Side-chain swaps in a nanobody against a PTS EIIB domain

The target, a PTS EIIB type-3 domain-containing protein from Enterococcaceae (possibly one domain of it): MMKKIAFVLYGKQLVSVTYIGGLPYTKDLEKKLQAALADTYEVTFKWEEALKNQTVDALIIPEPFMPILNEGNIPEIKVPAHLLLDKQVVEVKRIIDEFFY

The starting nanobody (VHH): QVQLQESGGGLVQPGGSLRLSCAASGSISSFDSMGWYRQDPGKGRELVALILKSGKAFYAGSVKGRFTISRDNAKNTVYLEMSSLKPEDTAVYYCNAYRYYPNGKSEDFWGQGTQVTVSS

In silico complex, binder last:
């Protein structure tokens, strides 16, 4: 069974929304993450829905960005935000792999 | 243990300029990133600008073209040059230094903040 993960790149349920580079800029990062991770993980970027419905095995949290309210106690994998900003998706995958495997 | 101290905040008119400084108690050359965050009362802390060890800089869309982050490793100091200031830039500004280790552990240091108020 392929592990399911959700990336926390922004949050609507928090009054203030923090983006890595603004709304249109996350699309390129999302494409690169999908390409790097899809052979190993089922990936979503709809993390609020995934948390609410308990549909993922982990949340990927950029450090040291704003924390989220994780009422469902889904495991959190902390990833350096600078790796996401610099689109170092291979290193991001390595961190996620070390958590699961 | 690194301590960070911000300075340079204050009251300024719209369109004005300020320079924030963040002095570290030790070497900053080993941090993977340093940055500036800001927080309005009752809101979460948001990224304003981040500078990587390589010198590459990233900015929130709302400040891009108006703010410039820089670091001086010899002086163990990070700067935020703010120009064309707007009332919506009013916030407490925090300096951050972040280091990540291969074993999955991280160090995350914050200053106590400096108030910037942009008001006519």
């Amino acid at each position: 069974m392929m592990k399911k993960i959700a990336f926390v790149l922004y949050g609507k349920q928090l009054v203030s929304v923090t983006y890595i580079g603004g709304l249109p800029y996350t699309k390129d990062l999302e494409k690169k993450l999908q390409a790097a991770l899809a052979d190993t993980y089922e990936v979503t970027f709809k993390w609020e829905e995934a948390l609410k419905n308990q549909t993922v095995d982990a949340l990927i949290i950029p450090e040291p960005f704003m924390p989220i309210l994780n009422e469902g106690n889904i495991p959190e994998i902390k990833v350096p935000a600078h790796l996401l900003l610099d689109k170092q998706v291979v290193e991001v995958k390595r961190i996620i792999d070390e958590f699961f495997y | 243990q690194v301590q960070l101290q911000e300075s340079g905040g204050g009251l300024v008119q719209p369109g004005g300029s300020l320079r924030l400084s963040c002095a570290a108690s030790g070497s900053i050359s080993s941090f993977d990133s340093m940055g500036w965050y800001r927080q309005d009362p009752g809101k979460g802390r948001e990224l304003v600008a981040l500078i990587l060890k390589s010198g590459k800089a990233f900015y929130a869309g709302s400040v891009k073209g108006r703010f410039t982050i820089s670091r001086d490793n010899a002086k163990n100091t990070v700067y935020l040059e703010m120009s064309s200031l707007k009332p919506e830039d009013t916030a407490v500004y925090y300096c951050n230094a972040y280091r990540y280790y291969p074993n999955g552990k991280s160090e995350d240091f914050w200053g106590q903040g400096t108030q910037v108020t942009v008001s006519s």

All structures and outcomes here were computed, and none rests on a binding measurement. Numbering is sequential along each chain, not by an antibody scheme.

The site combined the target's strand residues Glu63 and Pro80, loop residues Pro64 and Phe65, and helical His82, Leu85, Asp86 and Ile95. In the nanobody's CDR3, Tyr98 and Ser106 hydrogen-bonded to Glu63, and Tyr98 and Tyr100 flanked Pro80. Its CDR1 Asp32 and CDR2 Leu52 lay against His82, Phe58 met Leu85, Lys56 formed a salt bridge with Asp86, and framework Leu47 covered Phe65. Each candidate was made from, and compared with, the best design so far, called the parent. Swaps always refer to the nanobody.

The first candidate, L50R with N96T, scored far below the parent. Leu50 in CDR2 had only grazed target Leu85, and Asn96 in CDR3 target Pro64. The variant found no reliable pose. A charge beside leucine may have been unwelcome, but the two swaps could not be separated.

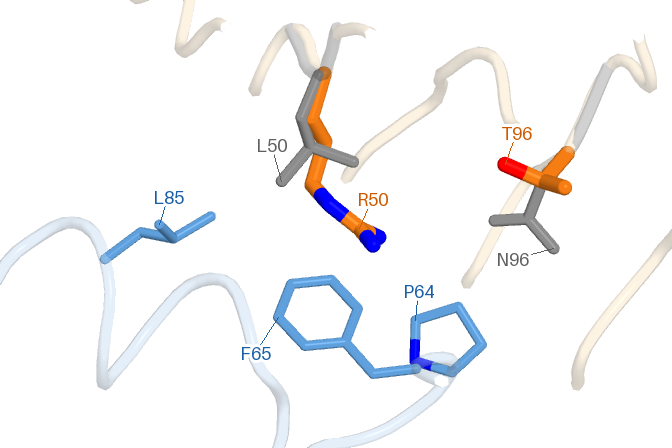
L50R and N96T overlaid on the parent's pose near Pro64, Phe65 and Leu85, with old side chains gray, new ones orange and target residues blue. Throughout, dashed lines are the polar contacts of just the one model drawn; the text follows the consensus of the predictions, so the two can differ.

S106R was predicted to diminish binding sharply. Ser106 had hydrogen-bonded to target Glu63. Arginine could in principle pair with that acid, yet in this parent it gave no dependable model, so no contacts were available to explain the loss.

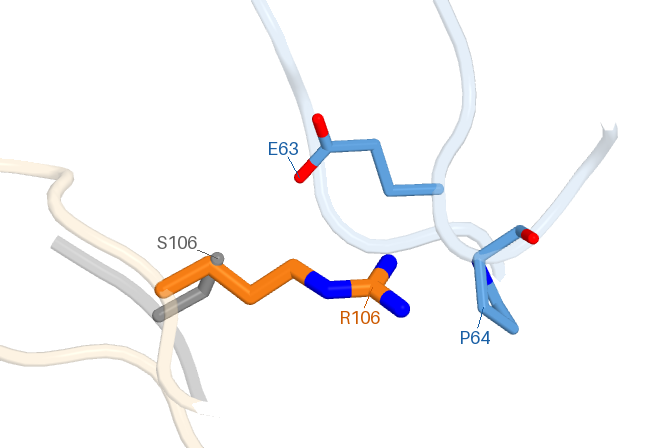
S106R beside target Glu63 and Pro64.

With L50Y and L52Y, the modelled interface deteriorated severely. These CDR2 leucines had brushed target Leu85 and rested on His82, respectively. Two bulky rings may have crowded that helical surface, though the complex was too uncertain to show it.

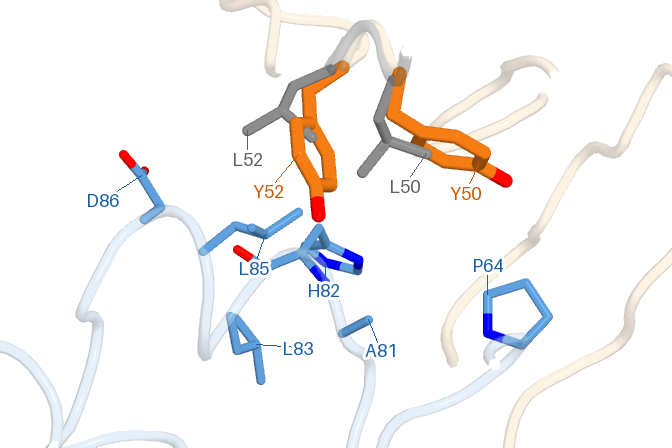
L50Y and L52Y on the parent's pose, near target His82, Leu85 and Asp86.

F58L with Y100E also scored far below the parent. Phe58 had lain against target Leu85, and Tyr100 against Pro80 and Ile95. The pair removed aromatic rings from nonpolar contacts at separate parts of the site, and no convincing pose remained.

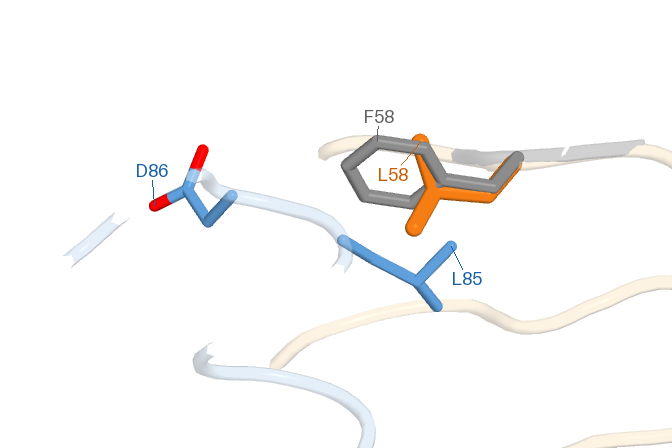
F58L on the parent's pose, near target Leu85 and Asp86.

Y100D alone was predicted to diminish binding greatly, and the nanobody could not be placed with confidence. A short, charged aspartate was probably a poor substitute for a ring covering target Pro80 and Ile95.

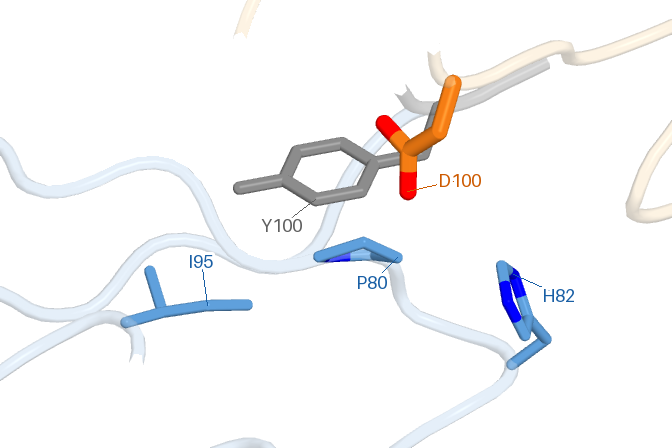
Y100D on the parent's pose, near target Pro80, His82 and Ile95.

D32L and Y98Q together made the modelled interface deteriorate badly, leaving no trustworthy pose. Asp32 had contacted target His82, while Tyr98 had bonded to Glu63 and packed against it, Pro64 and Pro80. Glutamine can hydrogen-bond but lacks a broad ring, although either swap could have been responsible.

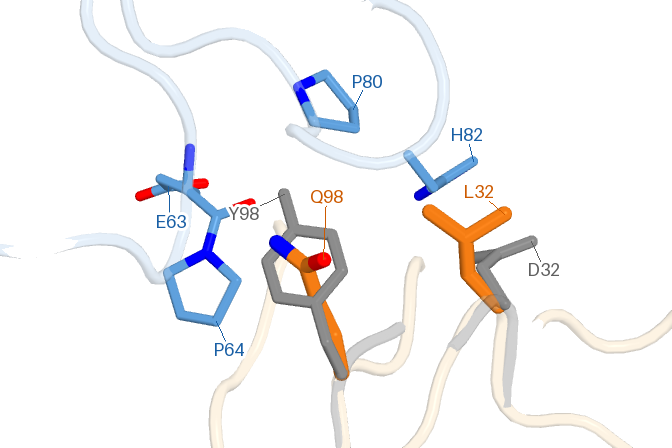
D32L and Y98Q on the parent's pose, near target Glu63, Pro64, Pro80 and His82.

L50I scored above the parent. The pose shifted, and where leucine had only skimmed target Leu85, isoleucine packed against it. Branching nearer the backbone apparently gave a closer nonpolar fit at the same size. This candidate became the parent.

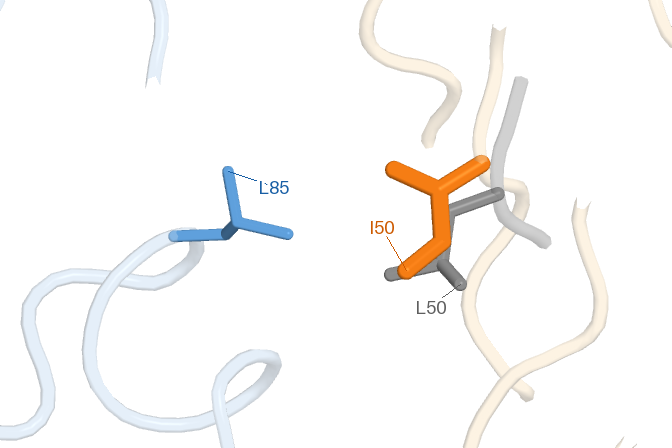
L50I beside target Leu85.

With E107D and D108N in CDR3, the modelled interface improved. Position 107 had no lasting target contact before or after, and Asn108 brushed target Glu63 as well as the Pro64 that Asp108 had grazed. Removing a negative charge near Glu63 may have helped, but such faint contacts settled little. Both swaps were carried forward.

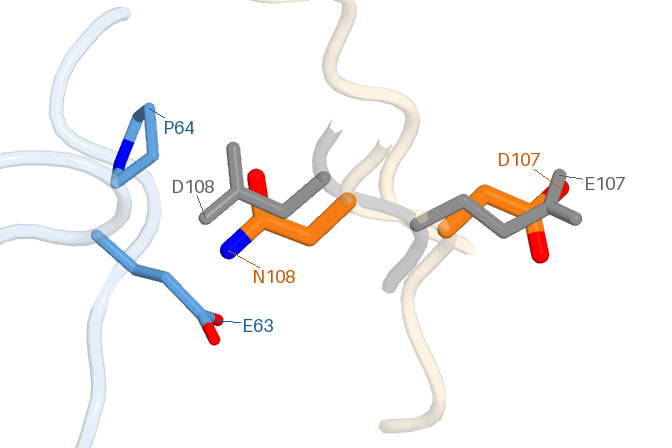
E107D and D108N near target Glu63 and Pro64.

Y98D was predicted to diminish binding drastically, with no credible pose. In this parent, Tyr98 bonded to target Glu63 and lay among Pro64, Pro80 and His82. Aspartate presumably forfeited that packing while bringing a like charge toward Glu63.

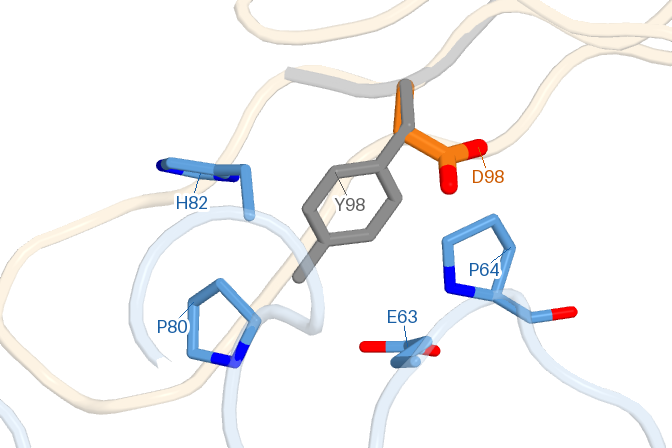
Y98D on the parent's pose, near target Glu63, Pro64, Pro80 and His82.

F58K scored below the parent. Lysine still lay against target Leu85, but the nanobody's Leu52 lost its contact with target Asp86. A flexible, charged chain likely covered the leucine less well than a flat ring.

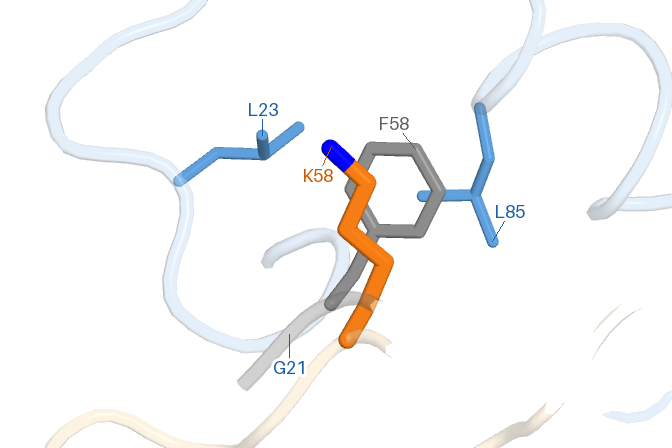
F58K near target Gly21, Leu23 and Leu85.

Under L52T and Y98I, the modelled interface deteriorated greatly. Thr52 kept target His82 but lost Asp86, and Ile98 retained only Pro64, giving up the Glu63 hydrogen bond. In the shifted pose, the nanobody's Asp32, Ile50 and Tyr100 lost target His82, Leu85 and Ile95, respectively. New contacts from its Tyr37 to Pro64, and Phe58 to His82 and Asp86, evidently did not compensate.

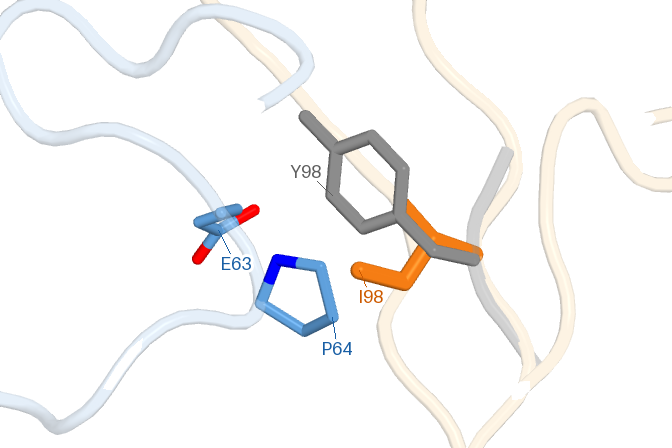
Y98I near target Glu63 and Pro64, with the parent overlaid on the new pose.

P102S scored about level with the parent and was not kept. Pro102 in CDR3 had scarcely reached target Arg94, and serine made no consistent contact, suggesting that this position contributed little.

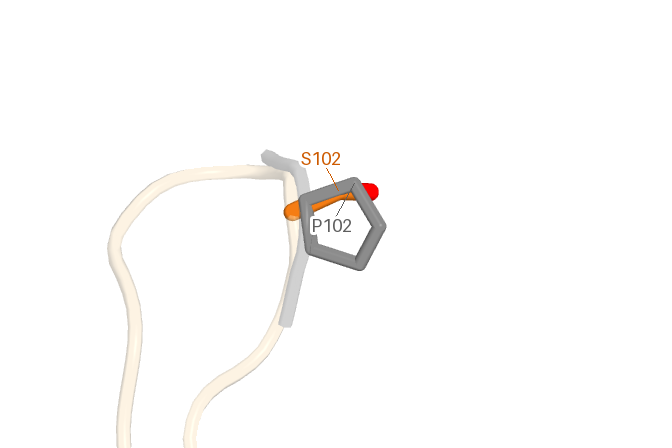
P102S, with no target residue close enough to draw.

F58Y with N108Y was predicted to diminish binding. Tyr58 kept the packing on target Leu85 and added hydrogen bonds to its backbone and to Asp86. However, the nanobody's Leu52 lost Asp86, and Tyr108 grazed only Glu63, no longer Pro64. Extra hydrogen bonds did not ensure a better result, and which swap cost more was unclear.

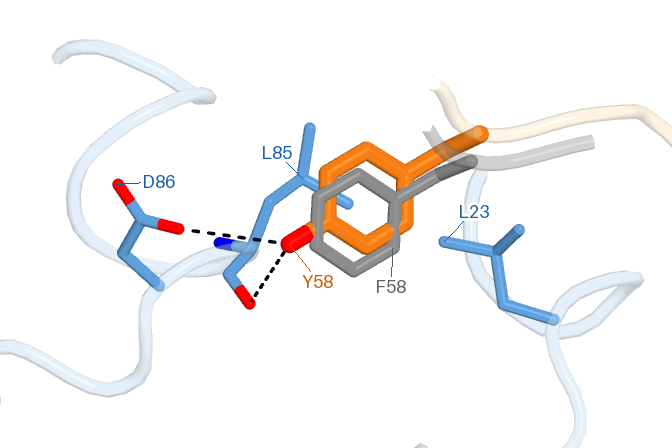
F58Y near target Leu23, Leu85 and Asp86.

S106R, tried again on the current parent, was predicted to boost binding. Arginine replaced serine's hydrogen bond to target Glu63 with a salt bridge and also bonded to the backbone of Lys78. The pose shifted, letting the nanobody's Tyr100 hydrogen-bond to target Arg94 and framework Trp110 settle on Pro64. The earlier attempt had lacked L50I, E107D and D108N, so arginine's benefit seemed to depend on one or more of them. This became the parent.

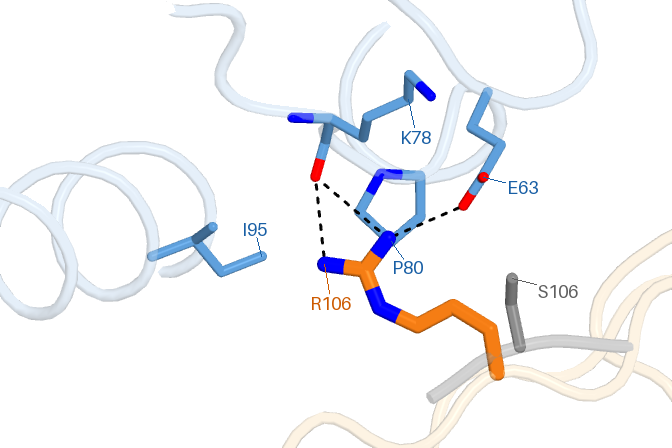
S106R near target Glu63, Lys78, Pro80 and Ile95.

I50Y with N96M scored far below the parent and yielded no reliable complex. Ile50 had packed against target Leu85, and Asn96 had lightly touched Pro64. Tyrosine may have been too bulky at 50, but as before it was not tested alone.

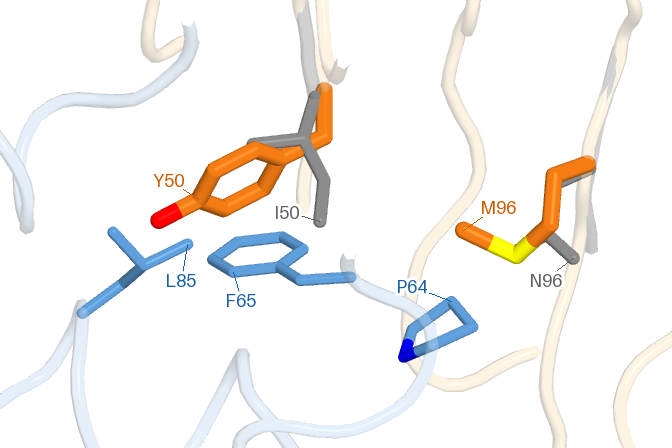
I50Y and N96M on the parent's pose, near target Pro64, Phe65 and Leu85.

I50M left the modelled interface about as good as before. Methionine kept target Leu85 and reached His82. As the pose shifted, the nanobody's Phe58 gained target Asp86, while Tyr100 lost its bond to Arg94. These changes seemed to cancel, and Ile50 stayed.

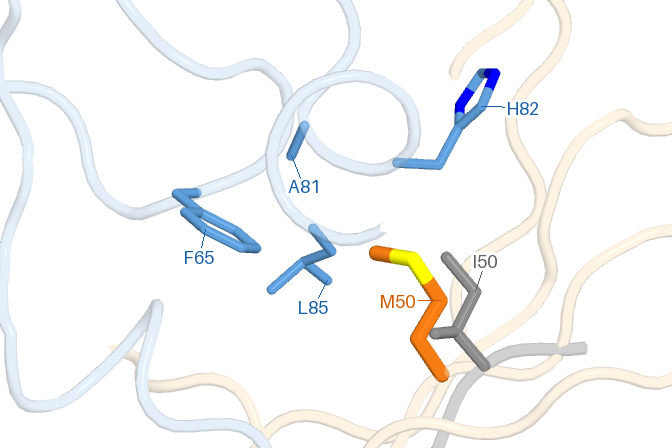
I50M near target Phe65, Ala81, His82 and Leu85.

Y98N was predicted to diminish binding severely. Asparagine merely brushed target Pro64, losing tyrosine's Glu63 bond and its packing on Pro80 and His82. The nanobody gained contacts from Tyr37 to Pro64, Tyr100 to Leu83 and Arg106 to Pro80, to little avail. Since asparagine is neutral, the loss pointed to the missing ring and hydroxyl rather than charge alone.

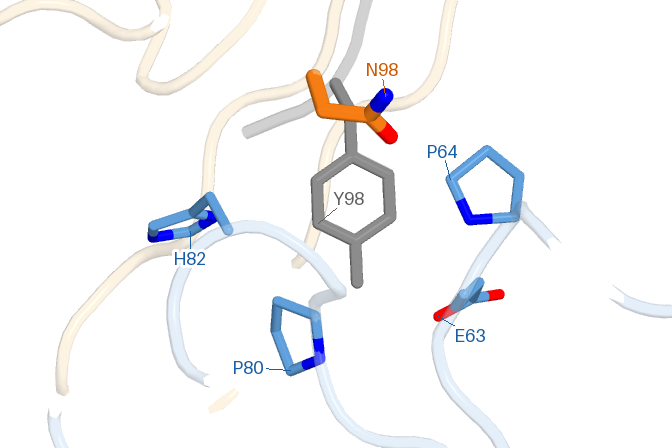
Y98N near target Glu63, Pro64, Pro80 and His82.

N96I scored far below the parent. Both side chains only grazed target Pro64, but the pose moved, and the nanobody's Tyr98 lost His82 while Trp110 lost Pro64. Asn96 may have supported the shape of CDR3, which would also fit the losses in the pairs containing threonine or methionine there.

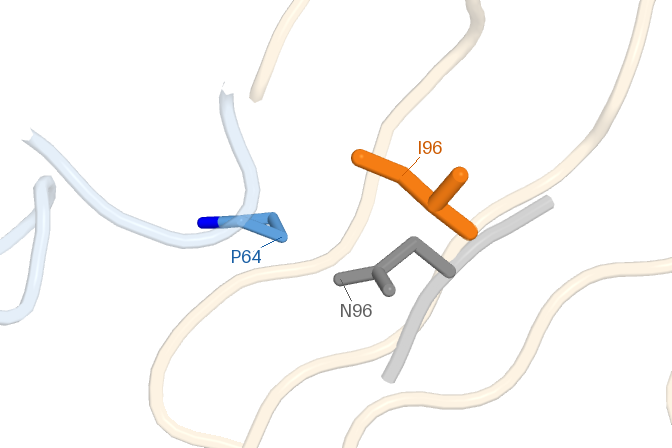
N96I beside target Pro64.

With F58V and Y100A, the modelled interface deteriorated steeply and no firm pose emerged. Phe58 had covered target Leu85, and Tyr100 had packed against Pro80 and Ile95 while bonding to Arg94. The small replacements probably could not span those surfaces, though their separate effects were unknown.

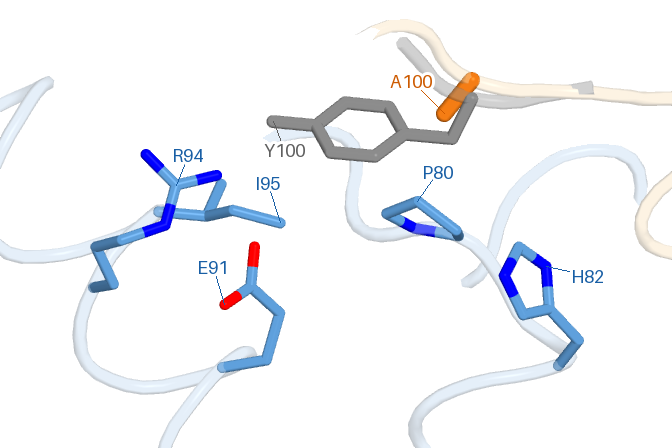
Y100A on the parent's pose, near target Pro80, His82, Glu91, Arg94 and Ile95.

The best design carried L50I, S106R, E107D and D108N. It scored far above the start, with a confidently predicted interface.

Its sequence: QVQLQESGGGLVQPGGSLRLSCAASGSISSFDSMGWYRQDPGKGRELVAIILKSGKAFYAGSVKGRFTISRDNAKNTVYLEMSSLKPEDTAVYYCNAYRYYPNGKRDNFWGQGTQVTVSS

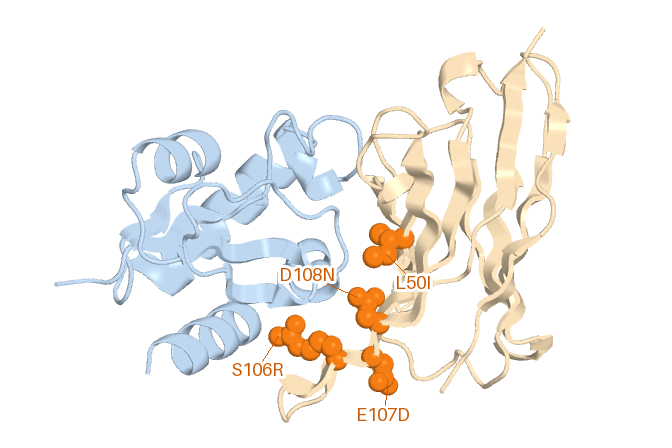
The final complex, with the target pale blue, the nanobody pale orange and side chains that differ from the start as orange spheres.

For this target, the predictions favored a CDR3 built around two tyrosines. Tyr98 bonded to target Glu63 and packed among Pro64, Pro80 and His82, while Tyr100 covered Pro80 and Ile95 and bonded to Arg94. Arg106 suited target Glu63 and the Lys78 backbone, but only with Ile50, Asp107 and Asn108 already in place. On the helical side, the models preferred isoleucine or methionine at 50 and phenylalanine at 58 against target Leu85, with Leu52 on His82 and Asp86, and Asp32 on His82. The nanobody's framework completed the interface, with Tyr37 and Leu47 on target Phe65, Glu46 on Val17 and Trp110 on Pro64.

The predictions argued against smaller or acidic residues at 98 and 100, lysine at 58, and replacing Asn96 despite its slight contact. Arginine or tyrosine at 50 also looked unfavorable, though the evidence came only from paired swaps.